Designing a minibinder for ribosome hibernation promoting factor

The target is ribosome hibernation promoting factor from Myxococcia.

Target sequence: MEDVMGIAITFRHLSPSDALKGYVHEKLERVQKYLRHPLDAHVTLFTEKHLHVAEVSLASEGRHYQARHDSEDMYKSIDLMIDKVEHQISRHHDASTRNKKGGENLRATPVAAESDDAD

Starting binder sequence: SGESPSARRARIERQSRLFQRRVRRLKEAHAAGDTAERDRLFRKRLRKMRRGRFAPYFIRQFIAAHARLRAQ

Folding the sequences together gives this model.
Amino acid sequence: MEDVMGIAITFRHLSPSDALKGYVHEKLERVQKYLRHPLDAHVTLFTEKHLHVAEVSLASEGRHYQARHDSEDMYKSIDLMIDKVEHQISRHHDASTRNKKGGENLRATPVAAESDDAD
Amino acid sequence: SGESPSARRARIERQSRLFQRRVRRLKEAHAAGDTAERDRLFRKRLRKMRRGRFAPYFIRQFIAAHARLRAQ
Repeated sequence: MEDVMGIAITFRHLSPSDALKGYVHEKLERVQKYLRHPLDAHVTLFTEKHLHVAEVSLASEGRHYQARHDSEDMYKSIDLMIDKVEHQISRHHDASTRNKKGGENLRATPVAAESDDAD
Repeated sequence: SGESPSARRARIERQSRLFQRRVRRLKEAHAAGDTAERDRLFRKRLRKMRRGRFAPYFIRQFIAAHARLRAQ
């Protein structure tokens, strides 16, 4: 109970929606599974011309992550924004692990490959 | 899980509509002075929301709405 996410959602240039709030919370619960400590996130959802924009500023474990995506559909923008945050968290864990092991910096970034061997 | 993005959106929007209707029903019973019915509806619908695996946001907001009514 004491270990819960802190989520604030701001709507700009569109009406607040319980559906969108519920969706953001559900997606951030998935992000939380990659983190050992409760995250804090500020999400801003807005429209700009014909685009639906989702932005997040997320803090956890002494790190800060930011992502933004726009598209024709707010749910799609949220999905892709969250995917970007998950990718950033994954890359940070790889870098942090290498730093703790005394600086072995052999994590290659081949043109076609994503890092999957560092688990 | 195996839920497509469009199915997930439809589920969340349906859950939002049900949540809103259920809060309205609590408020109607409360305004009528029927606190026993208000609390019966709350327990019945909360159980159904948990069984139906509603997104946790709706469950938390439903609990909060009932608590606000009880505090009046």

Every structure and outcome here is computed, and none has been checked by experiment.

The first step swaps phenylalanine 58 to aspartate in the binder's third helix, where the ring rests against target Asp18. This is predicted to impair binding severely. The binder has no reliable placement, plausibly because a packing surface has become a negative charge beside another one.

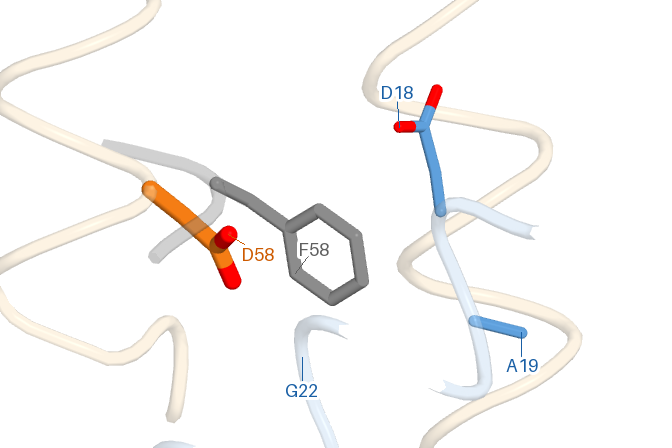
Phenylalanine 58 (old, gray) to aspartate (new, orange), overlaid on the parent's pose, with target Asp18, Ala19 and Gly22 (blue). In every panel, a dashed line is a polar contact in that particular model; a bond that most other predictions lack is treated as absent in the text.

In the binder's first helix, Gln20 hydrogen bonds to that same Asp18. Swapping glutamine 20 to tyrosine greatly impairs predicted binding. No convincing complex forms, and the rigid ring may be unable to fit where the flexible amide does.

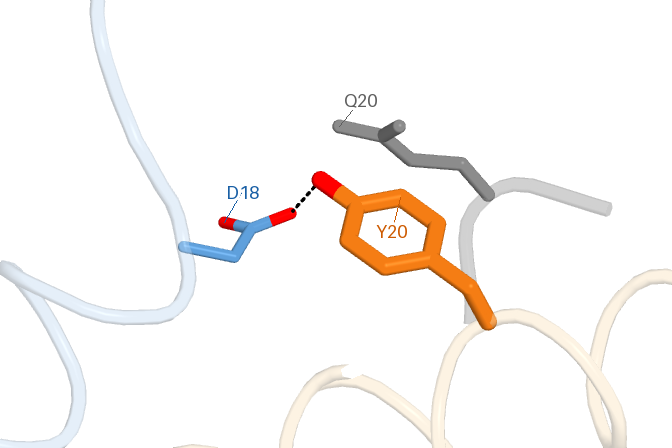
Glutamine 20 to tyrosine, with target Asp18.

Next comes arginine 60 to asparagine, at a third-helix position that hydrogen bonds to target His25. Predicted binding is essentially unchanged, and the parent sequence stays. Asn60 makes no lasting contact, which suggests that this hydrogen bond is dispensable.

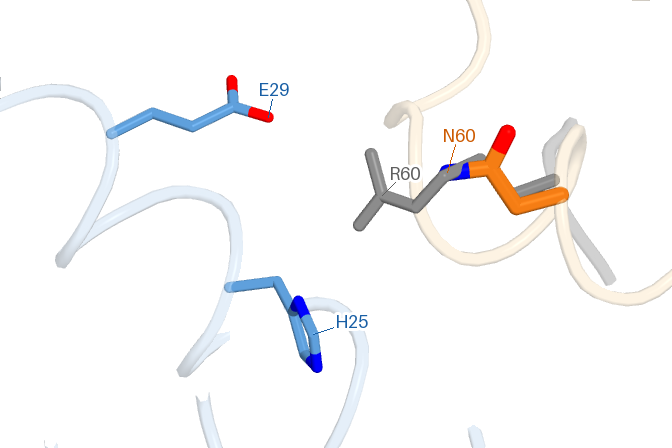
Arginine 60 to asparagine, with target His25 and Glu29.

Binder Arg9, in the first helix, forms a salt bridge with target Asp73 and lies against target Tyr75. Changing arginine 9 to methionine is predicted to impair binding sharply. The docking becomes uncertain, so a long side chain without polar groups seems insufficient here.

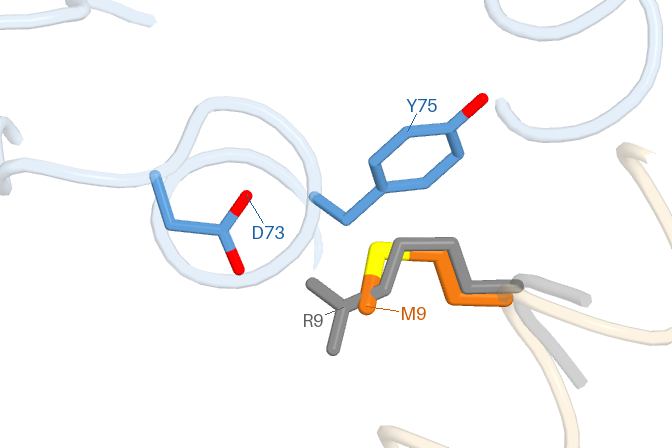
Arginine 9 to methionine, with target Asp73 and Tyr75.

The following step pairs arginine 9 to glutamate with serine 16 to valine. Ser16, also in the first helix, touches target Ala19 and hydrogen bonds to its backbone. Together the swaps badly impair modelled binding, leaving no dependable arrangement. Glutamate may repel target Asp73 and branched valine may crowd Ala19, but their effects cannot be separated.

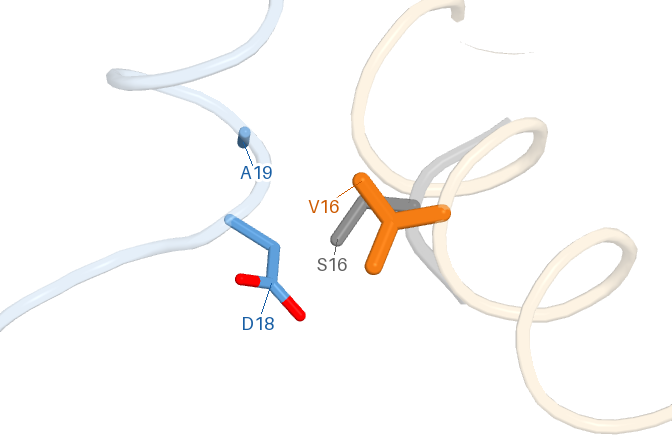
Serine 16 to valine, with target Asp18 and Ala19.

Glutamate 13 to lysine reverses the charge of a first-helix residue that both touches and hydrogen bonds to target Tyr75. The swap is predicted to impair binding. Lys13 still leans on the ring but loses the bond, probably because it cannot accept one from the tyrosine hydroxyl.

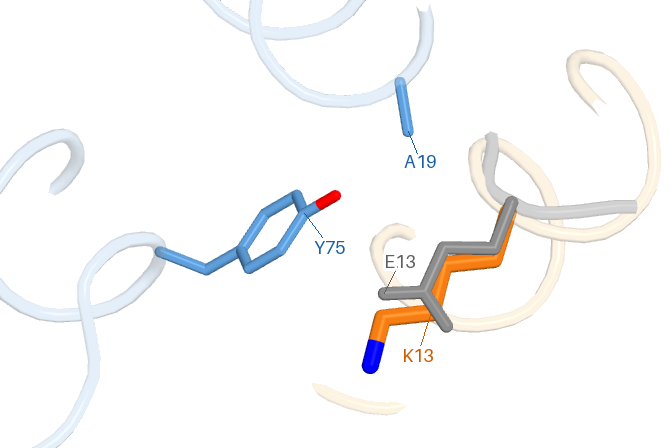
Glutamate 13 to lysine, with target Ala19 and Tyr75.

Another step combines glutamate 13 to leucine with alanine 55 to isoleucine, at a binder loop position that grazes target Glu26. Predicted binding is impaired. Leu13 now sits against target Ala19 and Ile55 against target Gly22. As with lysine, the bond to target Tyr75 is gone, a likely cost, although the loop swap could contribute.

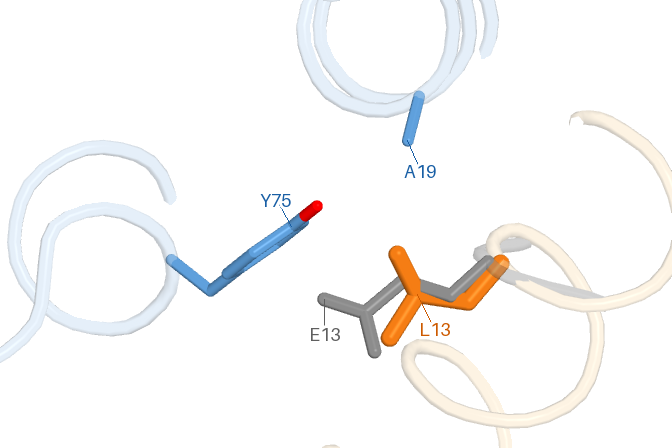
Glutamate 13 to leucine, with target Ala19 and Tyr75.

Arginine 11 to glutamate and proline 56 to arginine come together. In the first helix, Arg11 forms a salt bridge with target Glu26, while Pro56 in the third just brushes target Glu29. The pair is predicted to improve binding, and both swaps enter the parent sequence. Glu11 has no stable contact, Arg56 lies against Glu29, and binder Arg8 takes over the bridge to Glu26. Close approaches between like charges also disappear: binder Glu3 with target Glu26, and binder Arg8 with target Lys27. Better charge pairing may explain the gain, but neither swap can be credited alone.

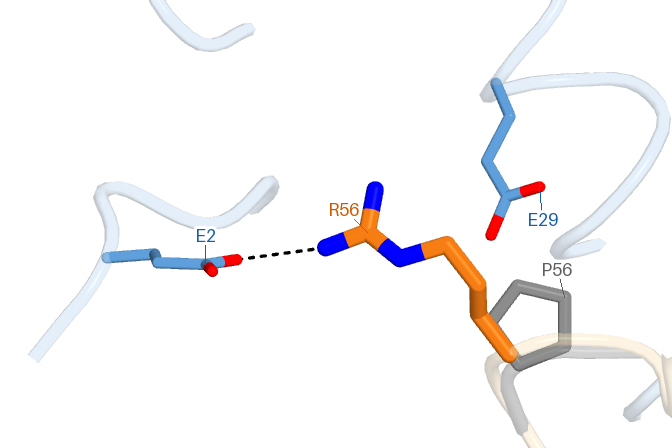
Proline 56 to arginine, with target Glu2 and Glu29.

In this parent sequence, binder Ser16 touches target Ala19 without the earlier hydrogen bond. Swapping serine 16 to alanine improves predicted binding and is carried forward. Ala16 nestles against target Asp18 and Ala19, while binder Phe19 reaches Asp18 and binder Arg9 reaches target Tyr23. A small, helix-favoring residue with no unused hydroxyl probably lets the surfaces settle closer.

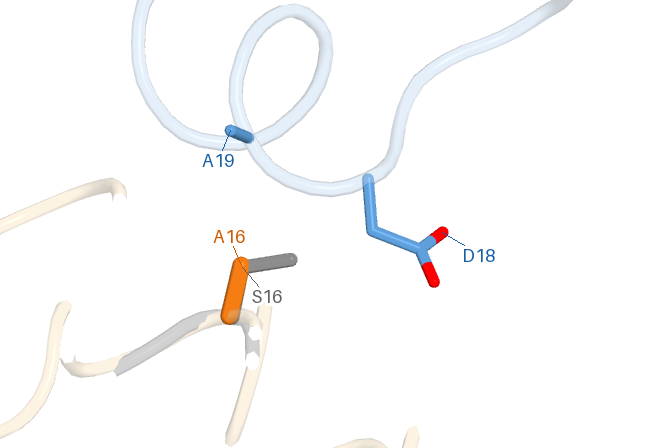
Serine 16 to alanine, with target Asp18 and Ala19.

Isoleucine 12 to arginine alters a first-helix residue seated against target Ala19 and Tyr23. A large impairment of binding is predicted, with no trustworthy placement of the binder. This nonpolar patch probably cannot accommodate a long, charged side chain.

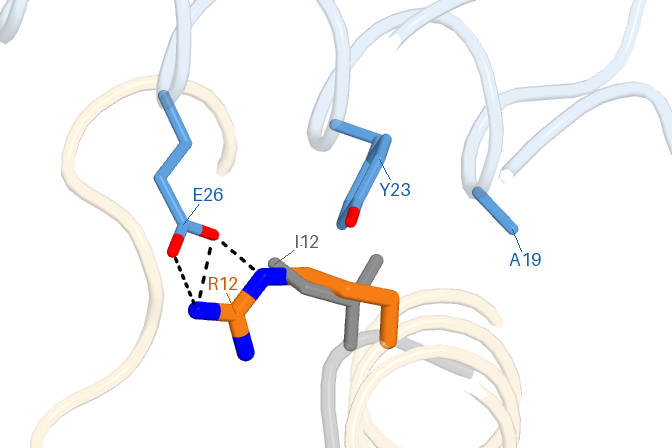
Isoleucine 12 to arginine, with target Ala19, Tyr23 and Glu26.

The next swap is arginine 8 to alanine, at the first-helix position now bridging to target Glu26. It is predicted to impair binding. Ala8 only skims target Tyr23, and binder Arg9 loses contact with that ring. Binder Arg53 picks up Glu26, and binder Ile12 gains target Gly22 and Tyr75, but these adjustments apparently do not replace the original bridge.

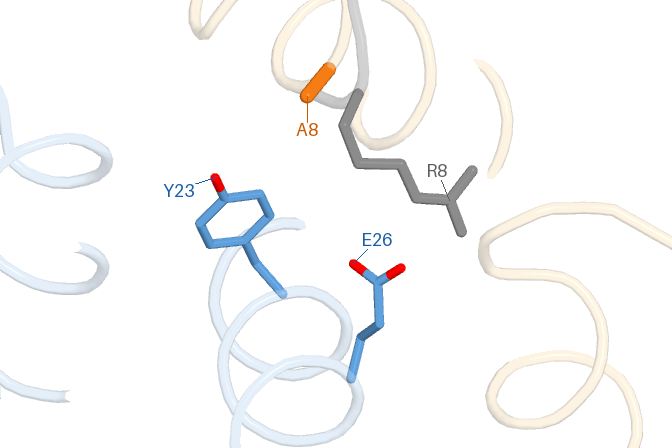
Arginine 8 to alanine, with target Tyr23 and Glu26.

Alanine 16 to serine is then combined with arginine 60 to proline. Ala16 sits against target Asp18 and Ala19, whereas Arg60 now only grazes target His25 and Glu29. Modelled binding is heavily impaired, and no credible complex emerges. An earlier parent sequence docked with Ser16, so the likelier main cause is proline, which lacks a backbone hydrogen bond donor and may distort the third helix.

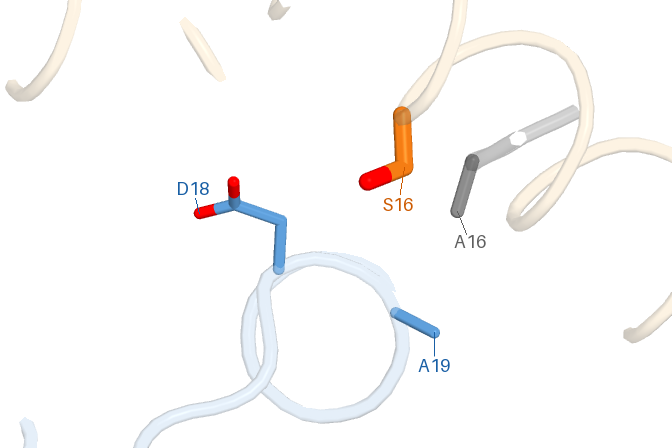
Alanine 16 to serine, with target Asp18 and Ala19.

Arginine 9 to histidine revisits the residue that bridges to target Asp73 and now touches target Tyr23 and Tyr75. Binding is predicted to improve, and His9 joins the parent sequence. It gives up the bridge but keeps both tyrosine contacts and hydrogen bonds to target Tyr23 and Asp79. Binder Glu13 also gains contact with target Ala19. A compact polar ring seems to suit this mix of aromatic and acidic neighbors, offering hydrogen bonds that methionine could not.

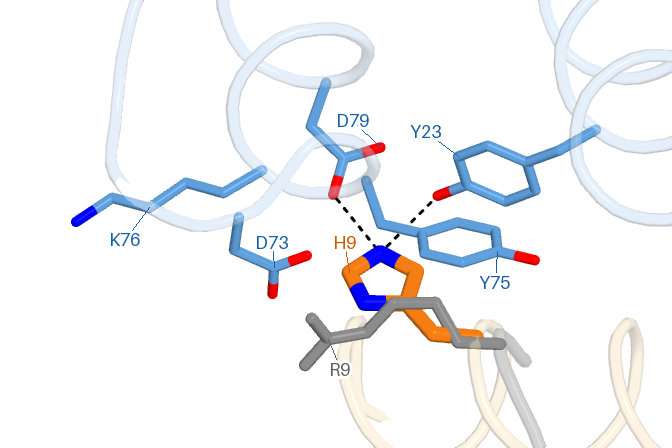
Arginine 9 to histidine, with target Tyr23, Asp73, Tyr75, Lys76 and Asp79.

In the third helix, tyrosine 57 to glutamate accompanies phenylalanine 58 to tryptophan. Tyr57 lies across target Lys21, Gly22 and His25, and Phe58 against target Asp18. The combination is predicted to impair binding drastically, and the binder's position becomes uncertain. Losing one ring, enlarging the other, or both could be responsible.

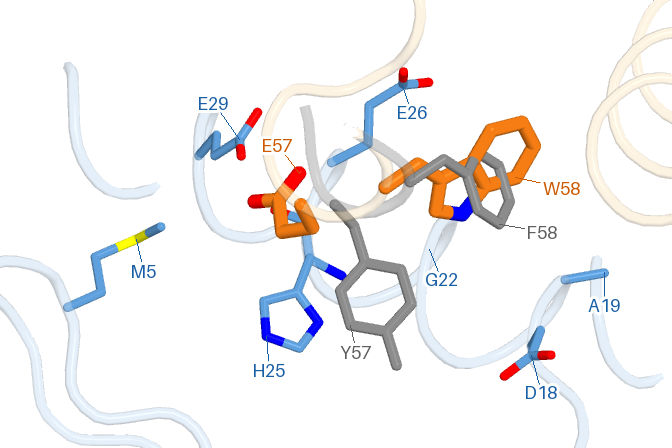
Tyrosine 57 to glutamate and phenylalanine 58 to tryptophan, overlaid on the parent's pose, with target residues including Asp18, Gly22 and His25.

Tyrosine 57 to alanine changes only the ring that spans target Lys21, Gly22 and His25. Predicted binding is strongly impaired. Ala57 retains just His25, suggesting that a broad side chain is needed to cover the space left open by the target's glycine.

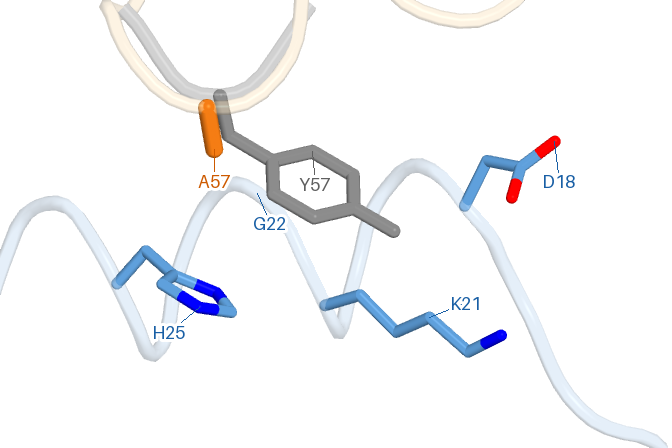
Tyrosine 57 to alanine, with target Asp18, Lys21, Gly22 and His25.

Arginine 8 to methionine is paired with phenylalanine 19 to isoleucine. These first-helix residues bridge to target Glu26 and rest on target Asp18, respectively. The step is predicted to impair binding severely. Met8 scarcely reaches target Tyr23 and Lys27, Ile19 has no persistent contact, and binder Gln20 loses its bond to Asp18, although binder Ala55 and Arg56 gain contacts with Glu26. Loosening the helix at two separate points may explain the size of the loss.

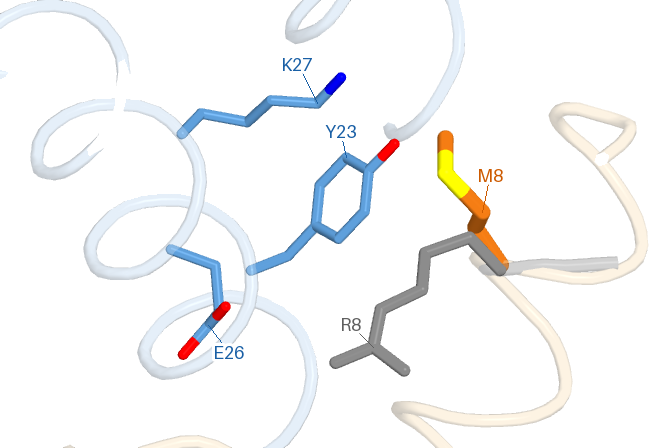
Arginine 8 to methionine, with target Tyr23, Glu26 and Lys27.

Arginine 8 to alanine returns alongside glutamine 20 to arginine, changing the partners of target Glu26 and Asp18. This impairs predicted binding. Arg20 forms a salt bridge with Asp18, Ala8 hardly meets target Tyr23, and binder Ile12 again gains target Gly22 and Tyr75. The result resembles that of Ala8 alone, so losing Arg8 may account for it, and the value of Arg20 remains open.

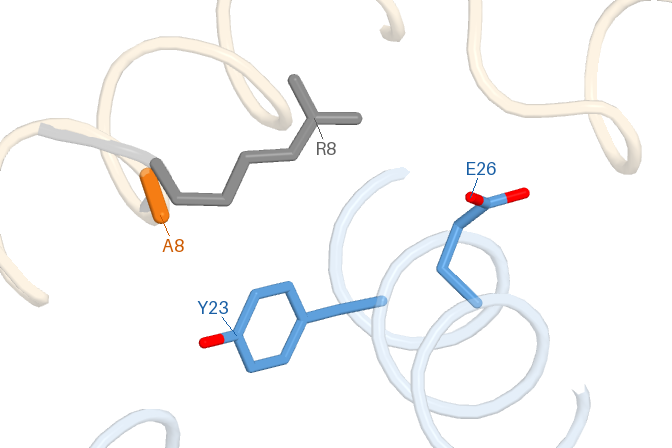
Arginine 8 to alanine, with target Tyr23 and Glu26.

The best design carries arginine 9 to histidine, arginine 11 to glutamate, serine 16 to alanine and proline 56 to arginine. It is predicted to bind far better than the start, with a confidently modelled interface.

Final binder sequence: SGESPSARHAEIERQARLFQRRVRRLKEAHAAGDTAERDRLFRKRLRKMRRGRFARYFIRQFIAAHARLRAQ

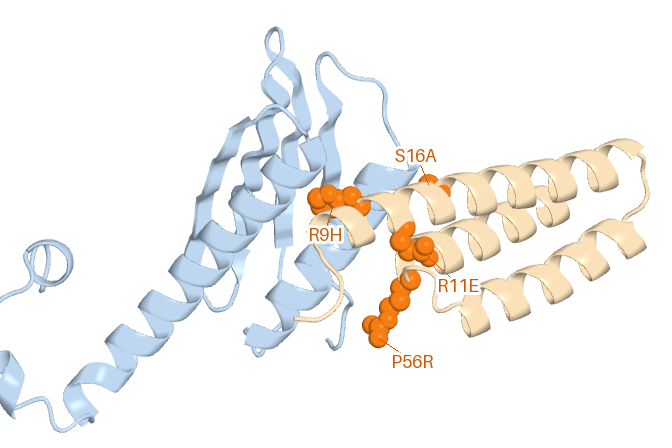
The final complex, with the target pale blue, the binder pale orange and side chains that differ from the start as orange spheres.

The predictions favor an interface carried by the binder's first and third helices. Along the first, they favor arginine at 8 for target Glu26, histidine at 9 for target Tyr23, Tyr75 and Asp79, and a hydrogen bond acceptor such as glutamate at 13 for Tyr75. Target Ala19 is best met by nonpolar isoleucine at 12 and small alanine at 16. Binder Phe19, Gln20 and Phe58 gather around target Asp18, while the broad ring of binder Tyr57 covers target Lys21, Gly22 and His25. Binder Glu11 and Arg56 are favored as a pair, and position 60 tolerates asparagine.

The predictions argue against losing binder Arg8 or the ring at 57, and against methionine at 9, arginine at 12, lysine at 13, tyrosine at 20 or aspartate at 58. Proline at 60, within the third helix, is probably also best avoided.